A loop phenylalanine, set among proline and tyrosine rings, marks this site on small ribosomal subunit protein uS8. The binder is a nanobody, and both chains are numbered sequentially. All structures and binding effects described here are computed, not measured.

Target: MLNDPLADALSIIKNAEIRGIHKCIIRPSSKLIGGVLTLLKEKGYLGNFEFVEDGKAGIYQVELLGSINNCGVIKPRYPIKLKEMDKWEARYLPARDFGLLILTTTDGIIAHDEARKKGIGGKLLAYVY

Starting binder: QGQLVESGGGLVQPGGSLRLSCADAGSTIGTSWSGWYRQAPGKERELVARINKGGFPHYADFVKGRFTISRDNAKSTLYLQMNSLKPEDTAMYYCAKLVPRPGEMPPVYWGQGTRVTVSA

Co-folded model of the target and the binder:
Amino acid sequence: MLNDPLADALSIIKNAEIRGIHKCIIRPSSKLIGGVLTLLKEKGYLGNFEFVEDGKAGIYQVELLGSINNCGVIKPRYPIKLKEMDKWEARYLPARDFGLLILTTTDGIIAHDEARKKGIGGKLLAYVY
Amino acid sequence: QGQLVESGGGLVQPGGSLRLSCADAGSTIGTSWSGWYRQAPGKERELVARINKGGFPHYADFVKGRFTISRDNAKSTLYLQMNSLKPEDTAMYYCAKLVPRPGEMPPVYWGQGTRVTVSA
């Protein structure tokens, strides 16, 4: 029984990183989870990942780099304005820009540093550091 | 957790180069997040560059390819190579590290800073 597939995905990744495992499987796939994984790869937190058909919604096979200290979802998905970004960063990250707040925005799933550059807010999804 | 000590700052002309070093007596820099921040007079401290636990760098936009962060895990030392320095790079530069604490928000450890001055 899955209440939050993104929360489950990040929990699997976090636990695998703690154990030093180099590969994990995320089930099921989704556009939201795929977007988060793409961002984490671009920011150097994850290696490559691959979509694999399983006769259902599909899965991701994810390469782990040992680069994640902690990650998790933020609930509820607070709508935030640009001017509030510093408050949320201080709450979830150990220092300014020392990790990622992940947002869903009109420009897609992006990190808080990109959101600042674009001058936009969004809804908080997750943190990673 | 150890003490972070920065060195390598100084006075340099525009276009010049400096290499900052951060020695970590606690020897945890290779197993943690670490990075360089700077603070100019009258401004807030801002990220310059960080390197994650797996060695992947991230740079602030103002760096624009001029700086390179690296570390030597055997020496427990973090470096910042700064090239093509501009007057706006003048600031106190601080080394920082994060030491993981399971289940908790880990504190960030800061060095004392090293001054970089870029002027004609």

That phenylalanine is target Phe98, initially covered by binder Trp33 and Leu98. CDR2 meets target Gly44, Tyr45 and Ser67, while CDR3 lies against target Tyr92 to Pro94 and Tyr129. Each trial mutates the parent sequence, the best design so far.

With Ser34Glu + Asn52Leu installed, the binder is predicted to be far superior. Binder position 52 trades a hydrogen bond to the target Gly44 backbone for packing against Gly44 and Tyr45, while still touching Ser67. Binder His58 gains contacts with target Tyr45 and the Lys43 backbone, and neither side chain at 34 makes steady contact. Burying leucine may explain the gain, though it is not tested alone. Both mutations enter the parent sequence.

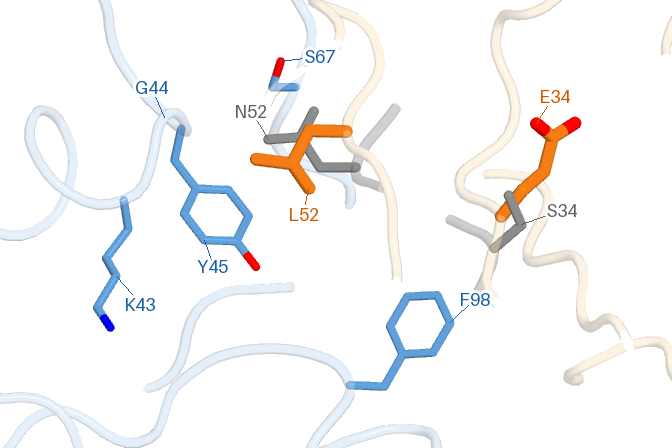
Asn52Leu + Ser34Glu, with old side chains gray and new ones orange, near target Gly44, Tyr45, Ser67 and Phe98 in blue. Each close-up shows one of several predicted models, with close polar atoms joined by dashes; the text follows the consensus of the predictions, so the two can differ.

Following Trp33Tyr + Lys53Glu, the binder is expected to bind far less tightly. In the parent sequence, Trp33 spans target Ser67 to Asn69 and Phe98, and Lys53 rests against target Gly66. The variant cannot be placed reliably, so either the smaller ring or the reversed charge could be responsible. Neither is kept.

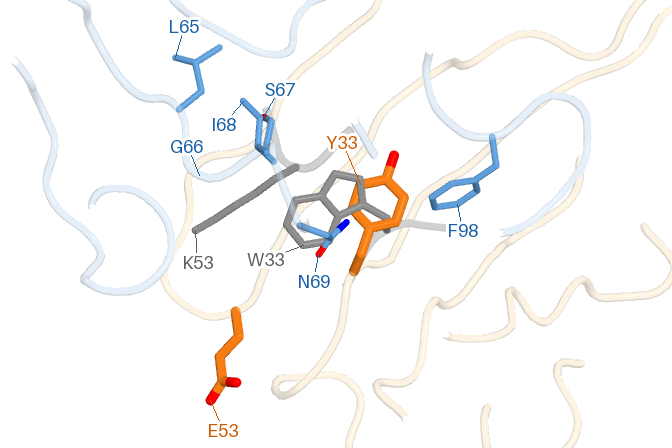
Trp33Tyr + Lys53Glu beside target Gly66, Asn69 and Phe98.

The Leu52Asp + Phe56Met + Pro106Leu + Val108Ile variant probably binds much worse, according to the prediction, and is dropped. Binder Leu52 and Phe56 had covered the target Gly44 loop, while Pro106 and Val108 met target Tyr129 and Pro94. No dependable structure emerges, but a carboxylate replacing packed leucine is a plausible cost.

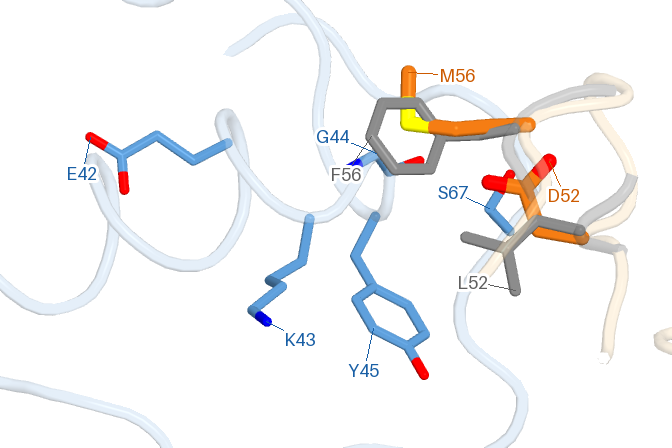
Leu52Asp + Phe56Met, overlaid on the parent pose near target Lys43, Gly44 and Tyr45.

Compared with the parent sequence, the binder carrying Lys53Glu + Pro106Glu shows a large loss of predicted affinity and is discarded. Acids replace the binder residues touching target Gly66 and Tyr129, and their new contacts are uncertain. Lys53Glu has now appeared in two losses, though never alone.

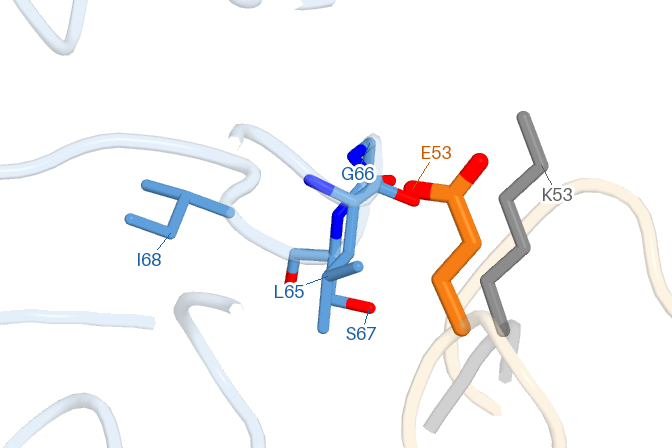
Lys53Glu, overlaid on the parent pose beside target Gly66 and Ser67.

The Trp33Asn + Phe56Gln variant is predicted to bind about as well. Binder Asn33 retains only target Phe98, and Gln56 only target Gly44. Binder Arg50 takes over from His58 in bonding to the target Lys43 backbone and lying against Tyr45, which may offset the loss of two rings. The parent sequence stands.

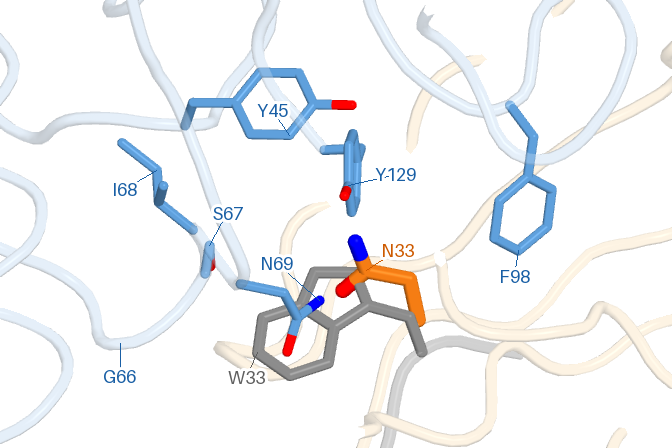
Trp33Asn near target Ser67, Asn69 and Phe98.

With Gly54Ser + Val108Ala installed, the binder is modelled as roughly equivalent. Binder Ser54 hydrogen-bonds to target Ser67 and touches Leu65, but the short Ala108 hardly reaches target Pro94. A gain and a loss may cancel, and neither mutation is retained.

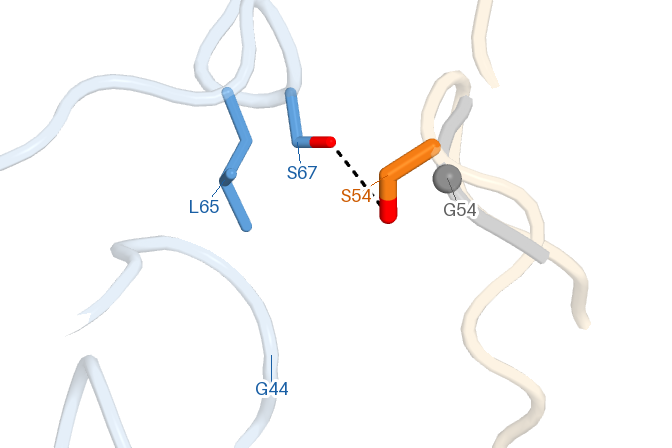
Gly54Ser beside target Leu65 and Ser67.

Following Leu52Asn + Phe56Tyr + Glu104Gly + Met105Arg, predicted binding is far weaker, and the parent sequence stays. Two binder contacts with the target Gly44 loop change, while Glu104 had only grazed target Tyr129. Binder Met105 had lain along target Tyr92, Leu93 and Pro94, a largely nonpolar patch that may suit arginine poorly. Without a reliable pose, this remains an inference.

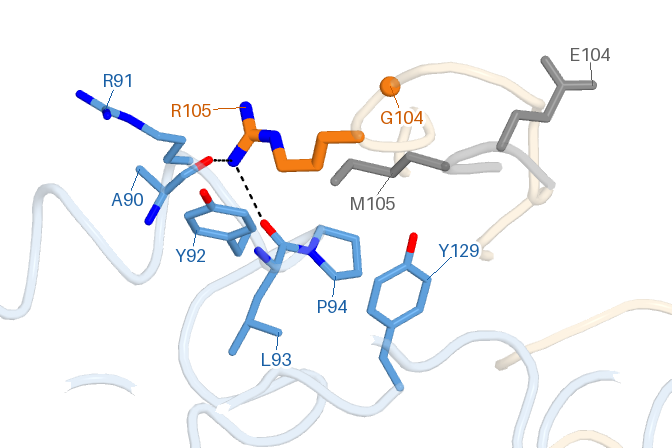
Met105Arg + Glu104Gly near target Tyr92, Leu93, Pro94 and Tyr129.

The Trp33Ser + Arg50Met + Leu52Asn variant is expected to bind better and becomes the parent sequence. Binder Ser33 still touches target Phe98, and both it and its neighbour Ser32 hydrogen-bond to target Asn69. Binder Met50 keeps the Phe98 contact but loses the bond to target Tyr45, while Asn52 regains its bond to the target Gly44 backbone. The new polar contacts may outweigh the losses, which include a salt bridge from binder Glu44 to target Arg96.

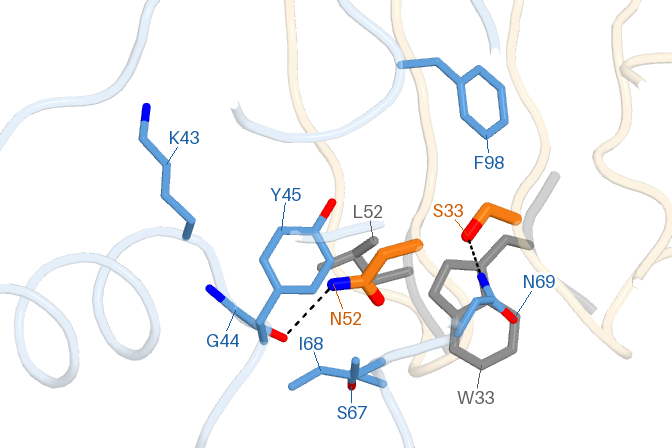
Trp33Ser + Leu52Asn near target Gly44, Tyr45, Asn69 and Phe98.

Relative to this parent sequence, Lys53His + Phe56Ala brings a large loss of computed affinity and is set aside. Binder Lys53 had leaned on target Ser67, and Phe56 on target Lys43 and Gly44. Alanine presumably leaves that loop uncovered, but the variant has no trustworthy pose and histidine may contribute too.

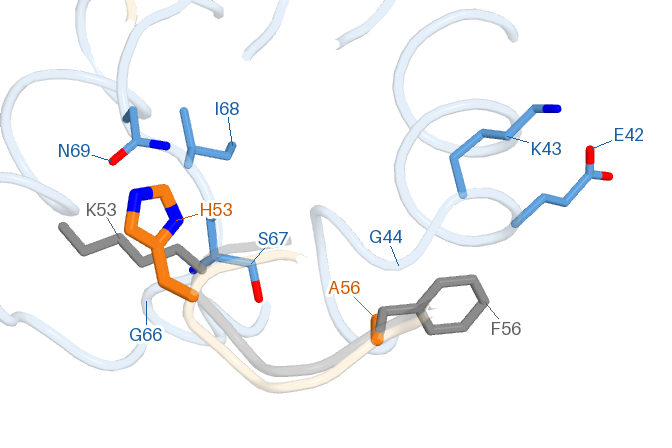
Lys53His + Phe56Ala, overlaid on the parent pose near target Lys43, Gly44 and Ser67.

The Phe56Tyr + Met105Leu variant binds about as well in the prediction and is not adopted. Binder Leu105 preserves the nonpolar contact with target Tyr92 to Pro94 and adds Tyr129. Binder Tyr56 still meets target Gly44, but both it and His58 lose target Lys43, perhaps balancing the addition.

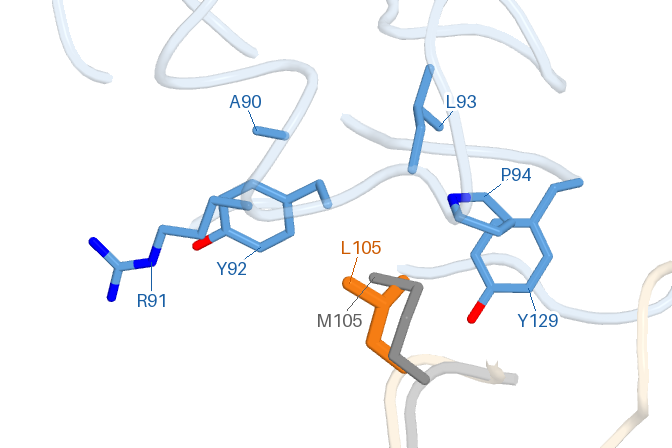
Met105Leu beside target Tyr92, Leu93, Pro94 and Tyr129.

With Ser33Pro + Met50Arg + Asn52Leu + Glu104Gly installed, the binder is predicted to be superior, and all four mutations carry forward. Binder Arg50 again hydrogen-bonds to target Tyr45, against which Leu52 and His58 also pack. Binder Pro33 and Gly104 make no steady contact. As Ser32 and position 33 let go, binder Lys53 bonds to target Asn69 and binder Glu34 meets target Phe98. Fuller engagement of Tyr45 may help, but no single mutation can be credited.

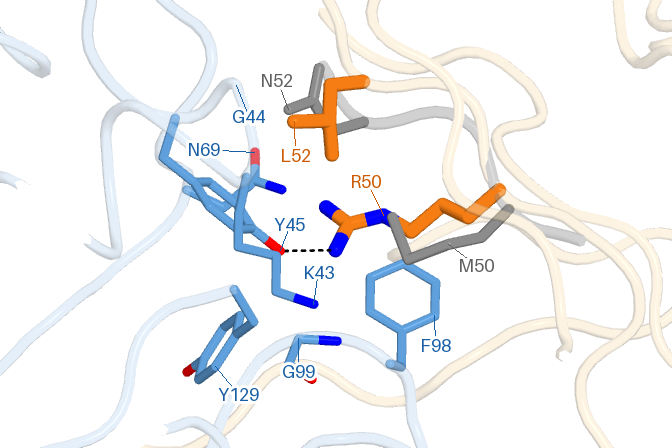
Asn52Leu + Met50Arg near target Gly44, Tyr45 and Phe98.

Following Arg50Phe + Leu52Thr + Pro106Gln, the binder is expected to hold far less tightly, so the parent sequence remains. The new contacts are unresolved. Phenylalanine cannot supply arginine's hydrogen bond to target Tyr45, but neither could the tolerated methionine. Ring bulk, or more polar side chains facing target Gly44 and Tyr129, may matter more.

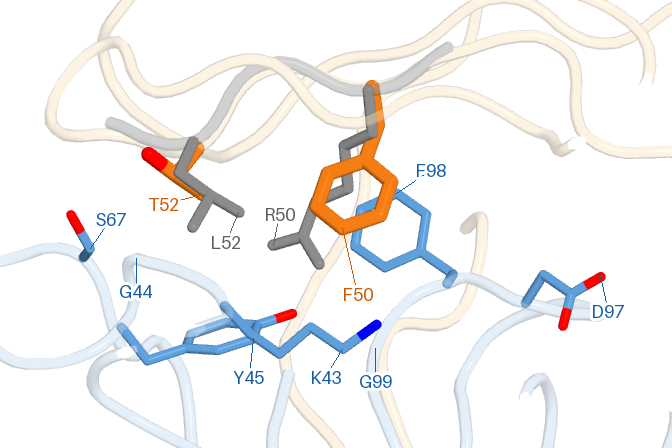
Arg50Phe + Leu52Thr, overlaid on the parent pose near target Tyr45, Ser67 and Phe98.

The Glu34Leu + Leu52Phe + Gly54Tyr + Phe56Gln variant probably binds much worse, as modelled, and is rejected. In the parent sequence, Glu34 touches target Phe98, Leu52 and Phe56 cover target Gly44, and the Gly54 backbone bonds to target Ser67. Two new rings could crowd this close approach, although no reliable structure confirms it.

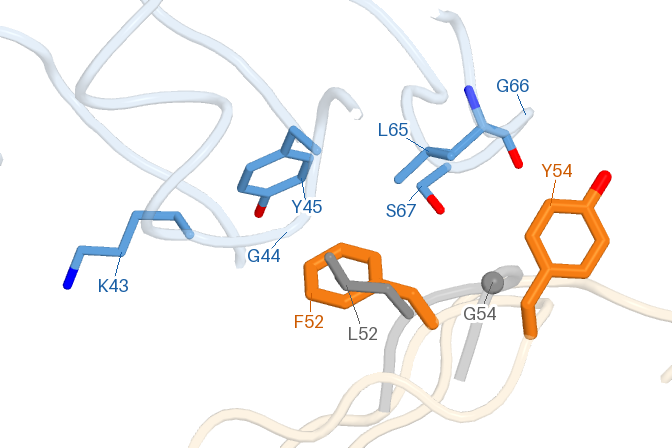
Gly54Tyr + Leu52Phe, overlaid on the parent pose near target Gly44, Tyr45 and Ser67.

Against the parent sequence, the binder carrying Met105Val + Val108Trp shows a steep drop in predicted affinity and is not kept. Both original side chains touch target Pro94, and the variant cannot be positioned with confidence. Valine may be too short to span target Tyr92 to Pro94, or tryptophan too large to fit.

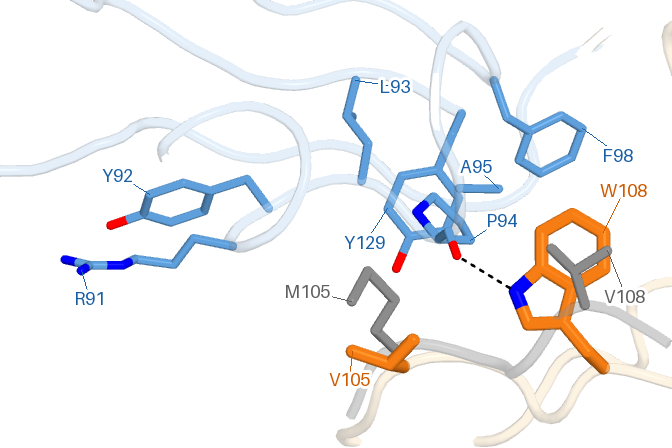
Met105Val + Val108Trp near target Tyr92, Leu93 and Pro94.

The Arg50Tyr + Phe56Leu + His58Ile variant is predicted to bind far worse, leaving the parent sequence unchanged. It replaces the binder side chains that hydrogen-bond to target Tyr45 and the Lys43 backbone, along with the ring over target Gly44. Its pose is uncertain, but changing Arg50 and His58 together may leave neither able to compensate for the other.

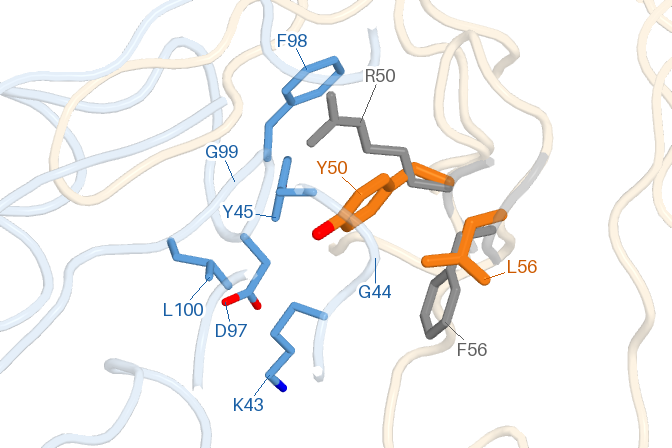
Arg50Tyr + Phe56Leu, overlaid on the parent pose near target Lys43, Tyr45 and Phe98.

The best design comes from the eleventh trial. It differs from the start by Trp33Pro + Ser34Glu + Asn52Leu + Glu104Gly and is predicted to bind far better.

Final binder: QGQLVESGGGLVQPGGSLRLSCADAGSTIGTSPEGWYRQAPGKERELVARILKGGFPHYADFVKGRFTISRDNAKSTLYLQMNSLKPEDTAMYYCAKLVPRPGGMPPVYWGQGTRVTVSA

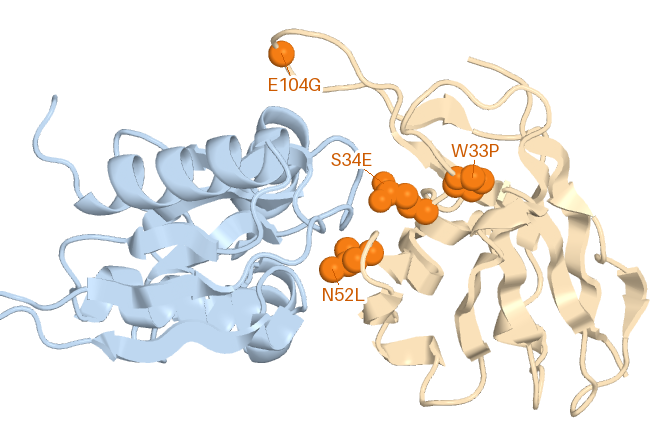
The final complex, with the target pale blue, the binder pale orange and side chains that differ from the start as orange spheres.

The predictions favor a CDR2 that surrounds target Lys43 to Tyr45, with Arg50 and His58 supplying hydrogen bonds and Leu52 and Phe56 supplying packing. Met50, Asn52, and Tyr56 or Gln56 are tolerated in some combinations. Binder Lys53 and the Gly54 backbone add bonds to target Asn69 and Ser67, and position 33 need not be aromatic.

Around target Pro94, Phe98 and Tyr129, the predictions favor moderately sized nonpolar binder residues: Leu98, Met105 or Leu105, Pro106 and Val108. The framework contributes too, with Tyr37, Leu47 and Trp110 along target Ala95 to Phe98, and Asp61 pairing with target Lys117.

The changes to avoid in the binder are acids at 52, 53 or 106, large rings at 50, 52, 54 or 108, alanine at 56, and arginine or valine at 105. Each accompanies a large predicted loss, always alongside other mutations, so each is a suspect rather than a proven cause.